Designing a minibinder against a DinB family protein

The starting design is a 71-residue helical minibinder modelled against a DinB family protein from Alkalicoccobacillus. All structures here are predictions, and each reported effect rests on a computed assessment of the interface rather than an experiment.

Target: MKEEIKELLNETFNGPDGTRSWYTETKKGSGLLGTIEGISAGDASTNLRGTTIAAHTHHTMYHITVCKNAIKKIDVKSDWGISWKIKDVSEDEWNEIKKGLEDEYKEFVDLIDQSELSSVTLRMILANLAHSAYHLGAIRQLVKEL

Starting design: GSSIEEEFEEAFSKDEEALKLFKKMMNMENYSDDEMLEVFKKYLKFLANGKDPELGYLFVMYFDYLMEQKQ

The predicted pose of the binder on its target:
């Protein structure tokens, strides 16, 4: 179970290995991290359909943090409103968000390795996967409109 | 009784494949791990396409609802 989940997370964030793709294209860099890497702060701050790429990216990072805390049973109050506050970013802010997303993904994978997959923990992980895949799709569509 | 689930079902009824996925996901508690994972992969593919953002958002809302029921 853990290996299959980590494969899905890896495809969502890093894209396919070039031999198999479950739901991304077979193109390298088609995951979240590769998709945002080539995007400038200006493009990430461009309002498209009432949102920005930066907002989607930050919200994805925040969801990982909330999920990790829930799995660790850390009682931290989540604020979903604050997760959407970042919409217009400087170069430095954008680089911090991109690095933060990568770091949160790596820590999440490590946490999964260290955790027993109870029914509750498994549901939290699957909810995060779904949330991340949704934002990948949303970001990819916004990139096409730039 | 379960008017929230009926509202989600009605919203998904506009797309035959989305409705099938929704119904399978409603029953995921009764699946083996392998069966659940196979259904879930199809769901991720639907979300990552991004071609129907309204239905994708509804699926995310449905997962948020389920997470609230488990807390």
């Amino acid at each position: 179970m853990k290996e299959e989940i980590k494969e899905l997370l890896n495809e969502t964030f890093n894209g396919p290995d070039g031999t198999r793709s479950w739901y991304t294209e077979t193109k390298k860099g088609s995951g979240l991290l590769g998709t945002i890497e080539g995007i400038s702060a200006g493009d990430a701050s461009t309002n498209l359909r009432g949102t920005t790429i930066a907002a989607h990216t930050h919200h994805t990072m925040y969801h990982i943090t909330v999920c990790k805390n829930a799995i660790k049973k850390i009682d931290v109050k989540s604020d979903w409103g604050i997760s959407w506050k970042i919409k217009d970013v400087s170069e430095d802010e954008w680089n911090e968000i991109k690095k933060g997303l990568e770091d949160e993904y790596k820590e999440f994978v490590d946490l999964i390795d260290q955790s027993e997959l109870s029914s509750v923990t498994l549901r939290m992980i699957l909810a995060n996967l779904a949330h991340s895949a949704y934002h990948l799709g949303a970001i990819r569509q916004l990139v096409k409109e730039l | 009784g379960s008017s929230i689930e009926e509202e989600f079902e009605e919203a998904f009824s506009k797309d035959e494949e989305a409705l099938k996925l929704f119904k399978k996901m409603m029953n995921m508690e009764n699946y083996s791990d392998d069966e659940m994972l196979e259904v879930f992969k199809k769901y991720l593919k639907f979300l990552a396409n991004g071609k129907d953002p309204e239905l994708g958002y509804l699926f995310v809302m449905y997962f948020d609802y389920l997470m609230e029921q488990k807390q």

The binder's third helix lays Leu37, Phe40, Leu44 and Leu47 along a mostly hydrophobic target surface stretching from Met1 past Leu8 and Tyr23 to Leu129, Ala130 and Tyr134. Its fourth helix rests against the target's Ala127 and Tyr134, and its tail passes the target's Arg123. Each candidate is built on, and compared with, the running best.

1. Lys70→Tyr leaves predicted affinity essentially unchanged and is not kept. In the binder's tail, lysine puts a positive charge beside the target's Arg123. Tyrosine still lies against the arginine, so removing the like charge this way seems to gain nothing.

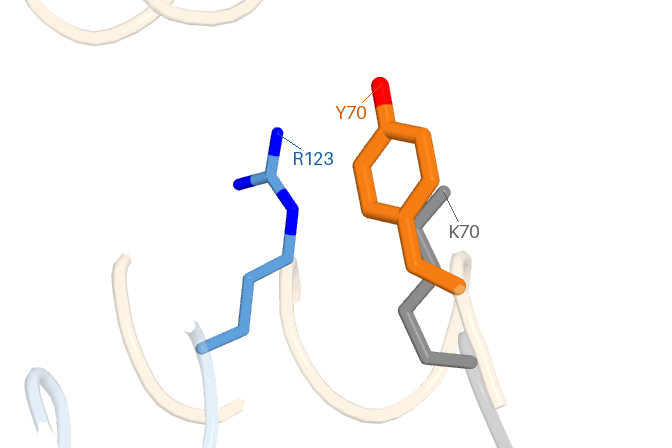
Lys70→Tyr beside the target's Arg123, with the old side chain gray, the new one orange and target residues blue. Only one of the repeated predictions is pictured each time, with dashes for its possible hydrogen bonds; some don't hold up in repeat predictions, and the text doesn't count them.

2. With Lys41→Val/Val60→Ile, predicted binding is stronger, and both edits carry forward. Val41, in the third helix, retains lysine's contacts with the target's Leu8 and Trp22 without bringing a charge to them. Ile60, in the fourth, keeps the target's Tyr134 and also reaches His131. Either could be responsible.

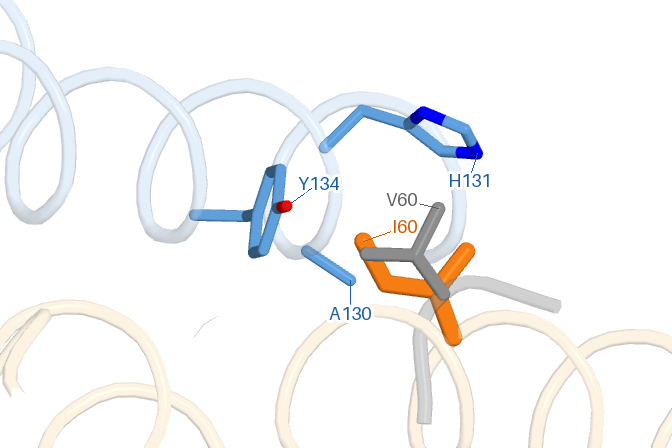
Val60→Ile with the target's Ala130, His131 and Tyr134.

3. Lys45→Trp/Leu47→Trp/Tyr57→Met is strongly disfavored by the calculation and is dropped. Lys45 originally meets the target's Tyr23, Leu47 covers Ala130, Ala133 and Tyr134, and Tyr57 leans on Tyr134. The edited binder cannot be placed reliably. Tryptophan may be too bulky for Leu47's spot, though that is only a guess.

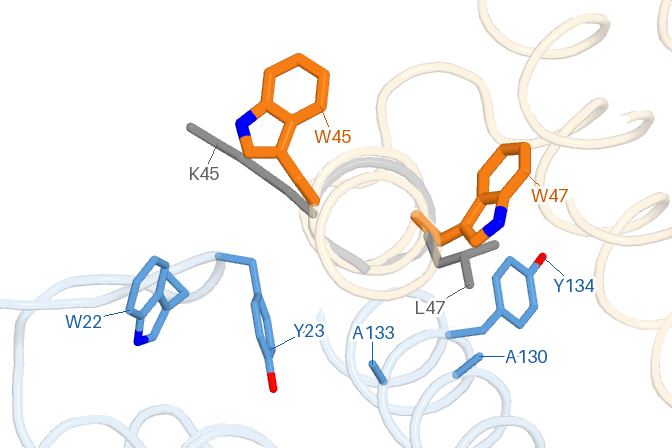
Leu47→Trp and Lys45→Trp near the target's Trp22, Tyr23, Ala130, Ala133 and Tyr134.

4. Ile60→Leu/Phe63→Tyr makes no real difference to predicted binding, so the running best stands. Leu60 adds the target's Ala130 to His131 and Tyr134, while Tyr63 covers Leu126 and Ala127 as phenylalanine does. This face of the fourth helix apparently tolerates similarly sized replacements.

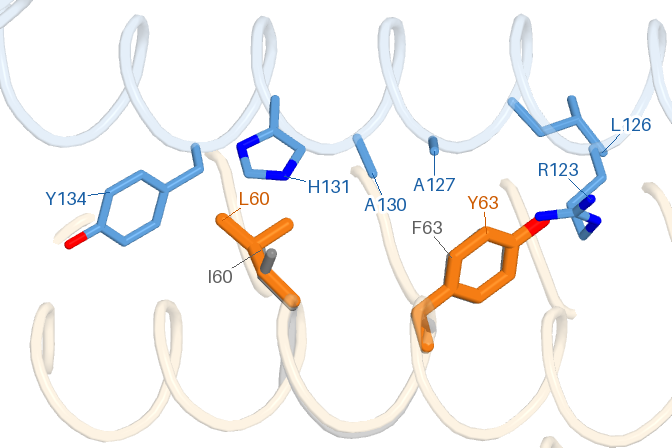
Ile60→Leu and Phe63→Tyr with the target's Arg123, Leu126, Ala127, Ala130, His131 and Tyr134.

5. Leu21→Ile is predicted to improve binding and is kept. Neither side chain, in the binder's second helix, makes lasting contact with the target, so the contacts don't explain the gain. An effect on the binder's own packing is possible.

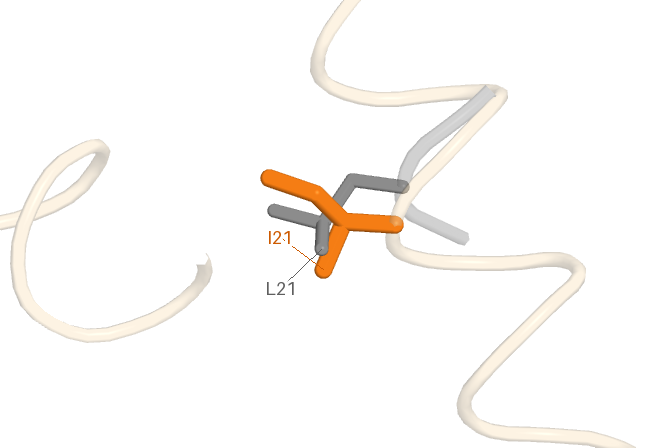
Leu21→Ile, with no target residue close enough to draw.

6. Predicted affinity increases with Gly50→Ser/Pro53→Leu/Lys70→Asp, which becomes the running best. Leu53, early in the fourth helix, preserves proline's backbone hydrogen bond with the target's Tyr134 and adds packing against Arg49, Ala138 and Gln141. Asp70 replaces a like charge with a salt bridge to the target's Arg123, while loop residue Ser50, like glycine, only grazes Gln141. The binder's Asp64 also gains a hydrogen bond to the target's His131, and its Lys51 a backbone bond to Arg49, although its Asn49 loses one to Gln141. No single edit can be credited.

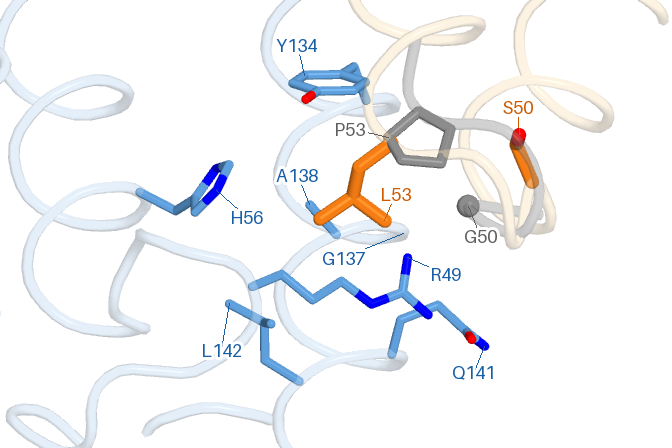
Pro53→Leu and Gly50→Ser with the target's Arg49, His56, Tyr134, Gly137, Ala138, Gln141 and Leu142.

7. For Ser50→Gly/Asp64→Met, predicted affinity is lower, and the pair is discarded. Position 50 stays marginal. Asp64, in the fourth helix, packs against and hydrogen-bonds to the target's His131, whereas methionine finds no consistent partner. Losing that polar pairing is a plausible cause, though the bond from the binder's Lys51 also disappears.

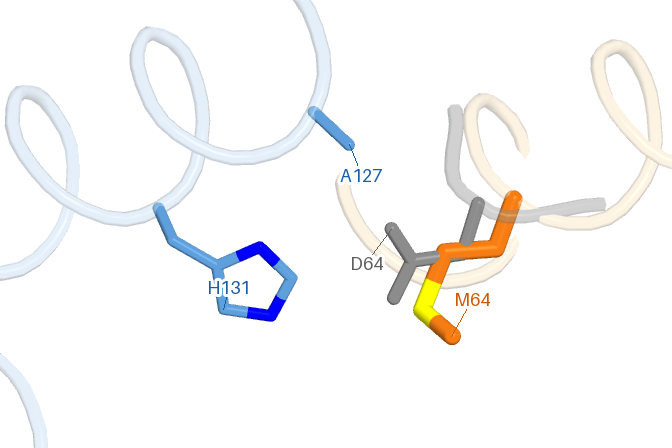
Asp64→Met beside the target's Ala127 and His131.

8. Ile4→Val/Asn49→Glu/Asp64→Met is predicted to impair binding and is set aside. Position 4, in the first helix, is off the interface, and the binder's residue 49 trades a faint touch on the target's Tyr23 for one on Gln141. Met64 gives up the target's His131 and merely brushes Ala127, which again casts suspicion on removing the aspartate.

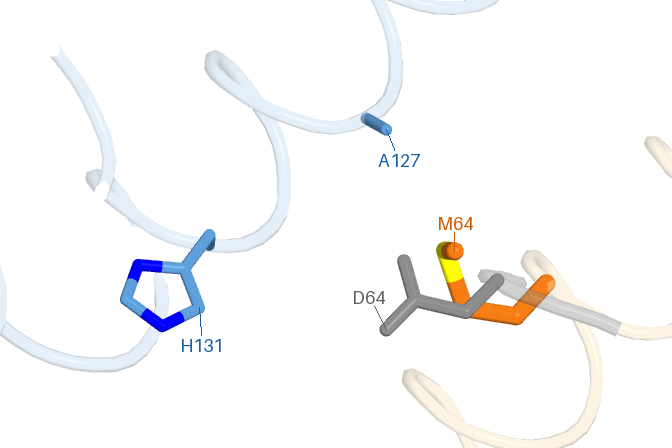
Asp64→Met with the target's Ala127 and His131.

9. Predicted binding is weaker with Asn49→Glu/Asp64→Met/Asp70→Met, so the running best is unchanged. Glu49 and Met64 behave as in the previous candidate, and Met70 abandons the salt bridge to the target's Arg123 without replacing it. Since the previous candidate suffers with that bridge intact, its loss need not be the cause.

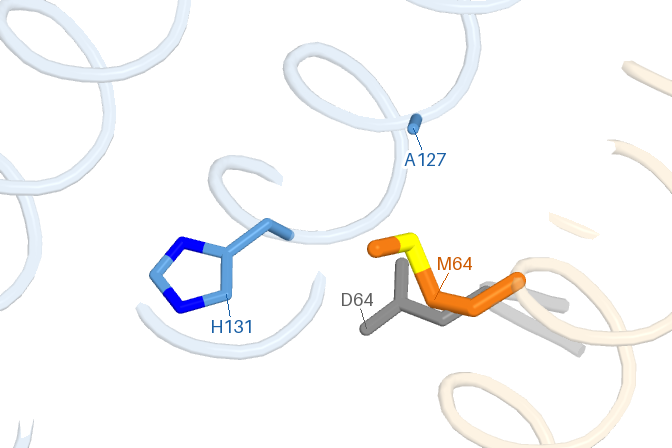
Asp64→Met near the target's Ala127 and His131.

10. Glu10→Lys/Ser50→Gly comes out about level in the calculation and is not adopted. Position 10, in the first helix, stays clear of the target, and Gly50 skims the target's Gly137 and Gln141. The binder's Lys51 and Leu53 both lose the target's Arg49 at no evident cost. This suggests that Asp64→Met is the damaging edit in candidate 7.

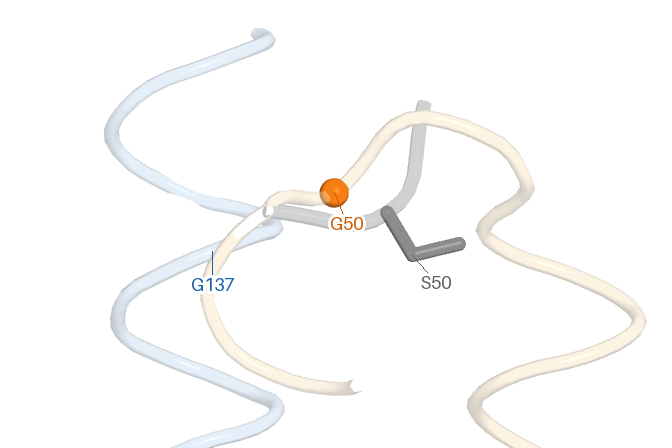
Ser50→Gly beside the target's Gly137.

11. Predicted affinity decreases sharply with Leu44→Gly/Gly56→Tyr, and neither edit survives. Leu44 sits mid-interface among the target's Leu8, Tyr23, Leu129 and Ala133, while Gly56 lies just off Tyr134. No trustworthy binding arrangement emerges afterward. Glycine could empty a hydrophobic pocket and loosen the third helix, and tyrosine could crowd a tight gap.

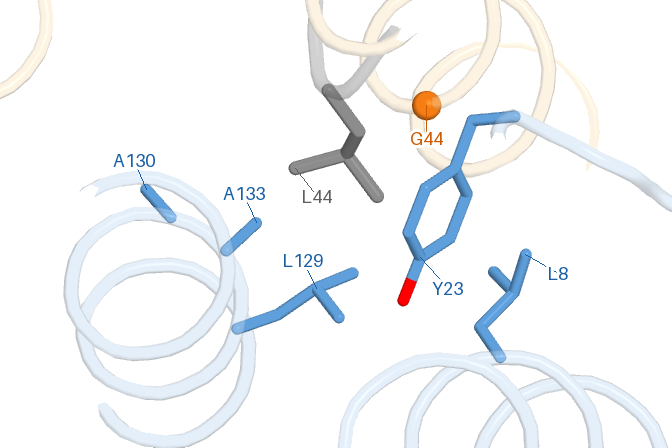
Leu44→Gly with the target's Leu8, Tyr23, Leu129, Ala130 and Ala133.

12. Asp33→Glu/Ile60→Ala/Asp64→Ile is disfavored by the calculation and is not kept. Glu33, in the third helix, still meets the target's Met1. Ala60 holds Tyr134 but falls short of the target's Ala130 and His131. Ile64 packs on the target's His63, Ala127 and His131, yet its side chain cannot hydrogen-bond. Extra nonpolar contact apparently fails to make up for these losses.

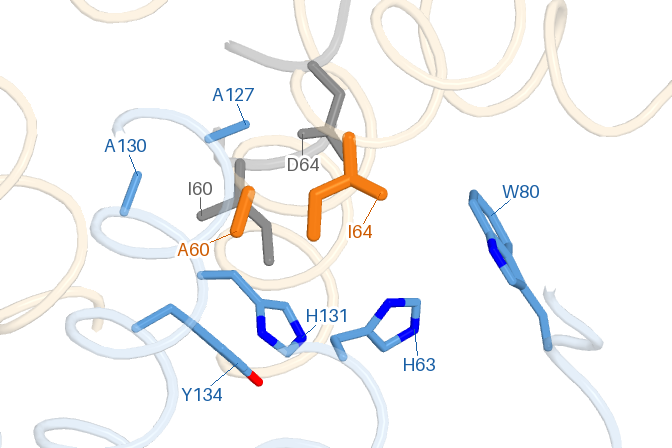
Ile60→Ala and Asp64→Ile with the target's His63, Trp80, Ala127, Ala130, His131 and Tyr134.

13. Leu37→Ile/Ala48→Arg gives much weaker predicted binding and is rejected. Ile37 retains the target's Glu4 and Trp22 and adds Met1, while Arg48 keeps alanine's contact with the target's Tyr23 and adds Thr24. Meanwhile, the binder's Phe40 loses the target's Leu8. The contacts don't account for so large a drop, though a long, charged side chain may suit Ala48's site poorly.

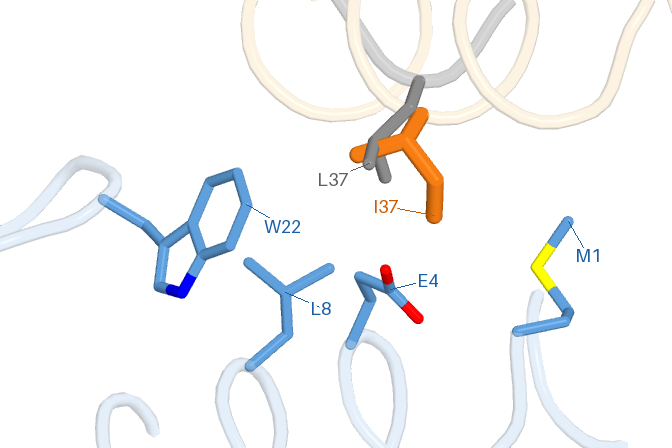
Leu37→Ile with the target's Met1, Glu4, Leu8 and Trp22.

14. With Tyr43→Asp/Leu47→Met, predicted affinity is lower, and the running best stays. Tyr43 covers the target's Ala130, which the short, charged aspartate no longer does. Met47 keeps the target's Ala130 and Tyr134 but lets go of Ala133. Small alanines leave a shallow nonpolar patch, and both edits probably cover it less well.

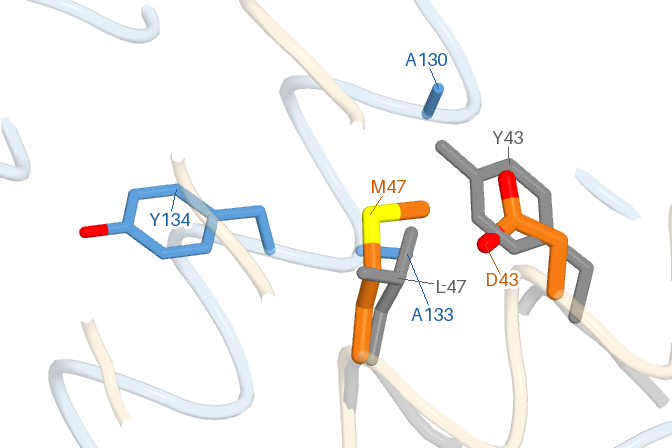
Leu47→Met and Tyr43→Asp with the target's Ala130, Ala133 and Tyr134.

15. Phe40→Met/Asp70→Gln scarcely shifts predicted affinity and is not carried forward. Met40 keeps the target's Leu126 but loses phenylalanine's contacts with Leu8 and Leu129. Gln70 only brushes the target's Arg123. Unless the edits offset each other, neither the aromatic ring nor the salt bridge seems essential.

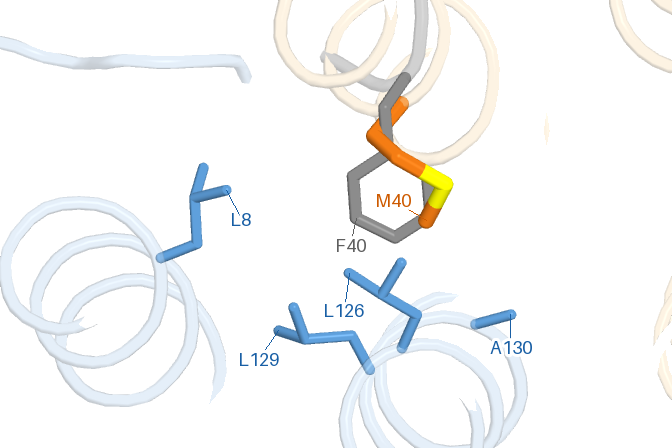
Phe40→Met with the target's Leu8, Leu126, Leu129 and Ala130.

16. Leu47→Val/Ile60→Val/Asp64→Pro is predicted to impair binding severely and is dropped. Val47 holds the target's Tyr134 but loses Ala130 and Ala133, whereas Val60 keeps isoleucine's partners. Pro64 swaps the target's His131 for Ala127 and may distort the fourth helix. Positions 47 and 64 are the likelier culprits.

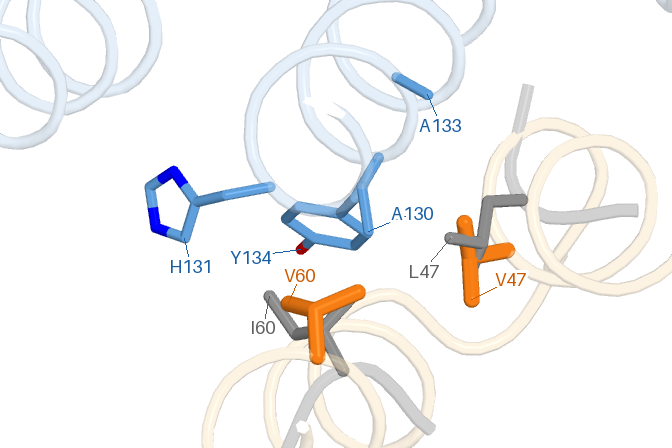
Ile60→Val and Leu47→Val with the target's Ala130, His131, Ala133 and Tyr134.

The best design overall is candidate 6, carrying Leu21→Ile/Lys41→Val/Gly50→Ser/Pro53→Leu/Val60→Ile/Lys70→Asp. Its interface is modelled with confidence, and its predicted binding is far stronger than the starting design's.

Final design: GSSIEEEFEEAFSKDEEALKIFKKMMNMENYSDDEMLEVFVKYLKFLANSKDLELGYLFIMYFDYLMEQDQ

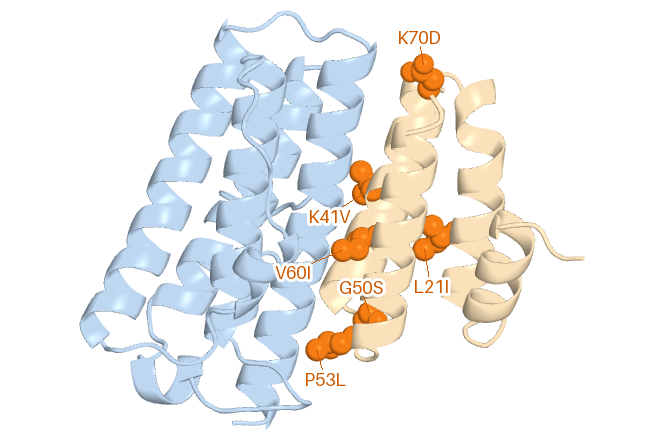
The final complex, with the target pale blue, the binder pale orange and side chains that differ from the start as orange spheres.

For this target, the predictions favor a continuous hydrophobic face with a well-placed polar partner. On the binder's third helix, that means Leu44 among the target's Leu8, Tyr23, Leu129 and Ala133, and Tyr43 and Leu47 over the patch around Ala130, with Val41 against Trp22. On the fourth, they favor Leu53 by the target's Ala138 and Gln141, isoleucine or leucine at 60 against Tyr134, and Asp64 hydrogen-bonded to His131. Away from the interface, isoleucine is preferred to leucine at 21. Binder positions 40, 50, 63 and 70 look more forgiving.

The predictions argue against nonpolar replacements for Asp64 and against replacing Leu47, since every candidate doing either fares worse. Aspartate at 43, glycine at 44, arginine at 48, tyrosine at 56 and alanine at 60 also warrant caution. All of these come bundled with other edits, so their individual costs remain inferences.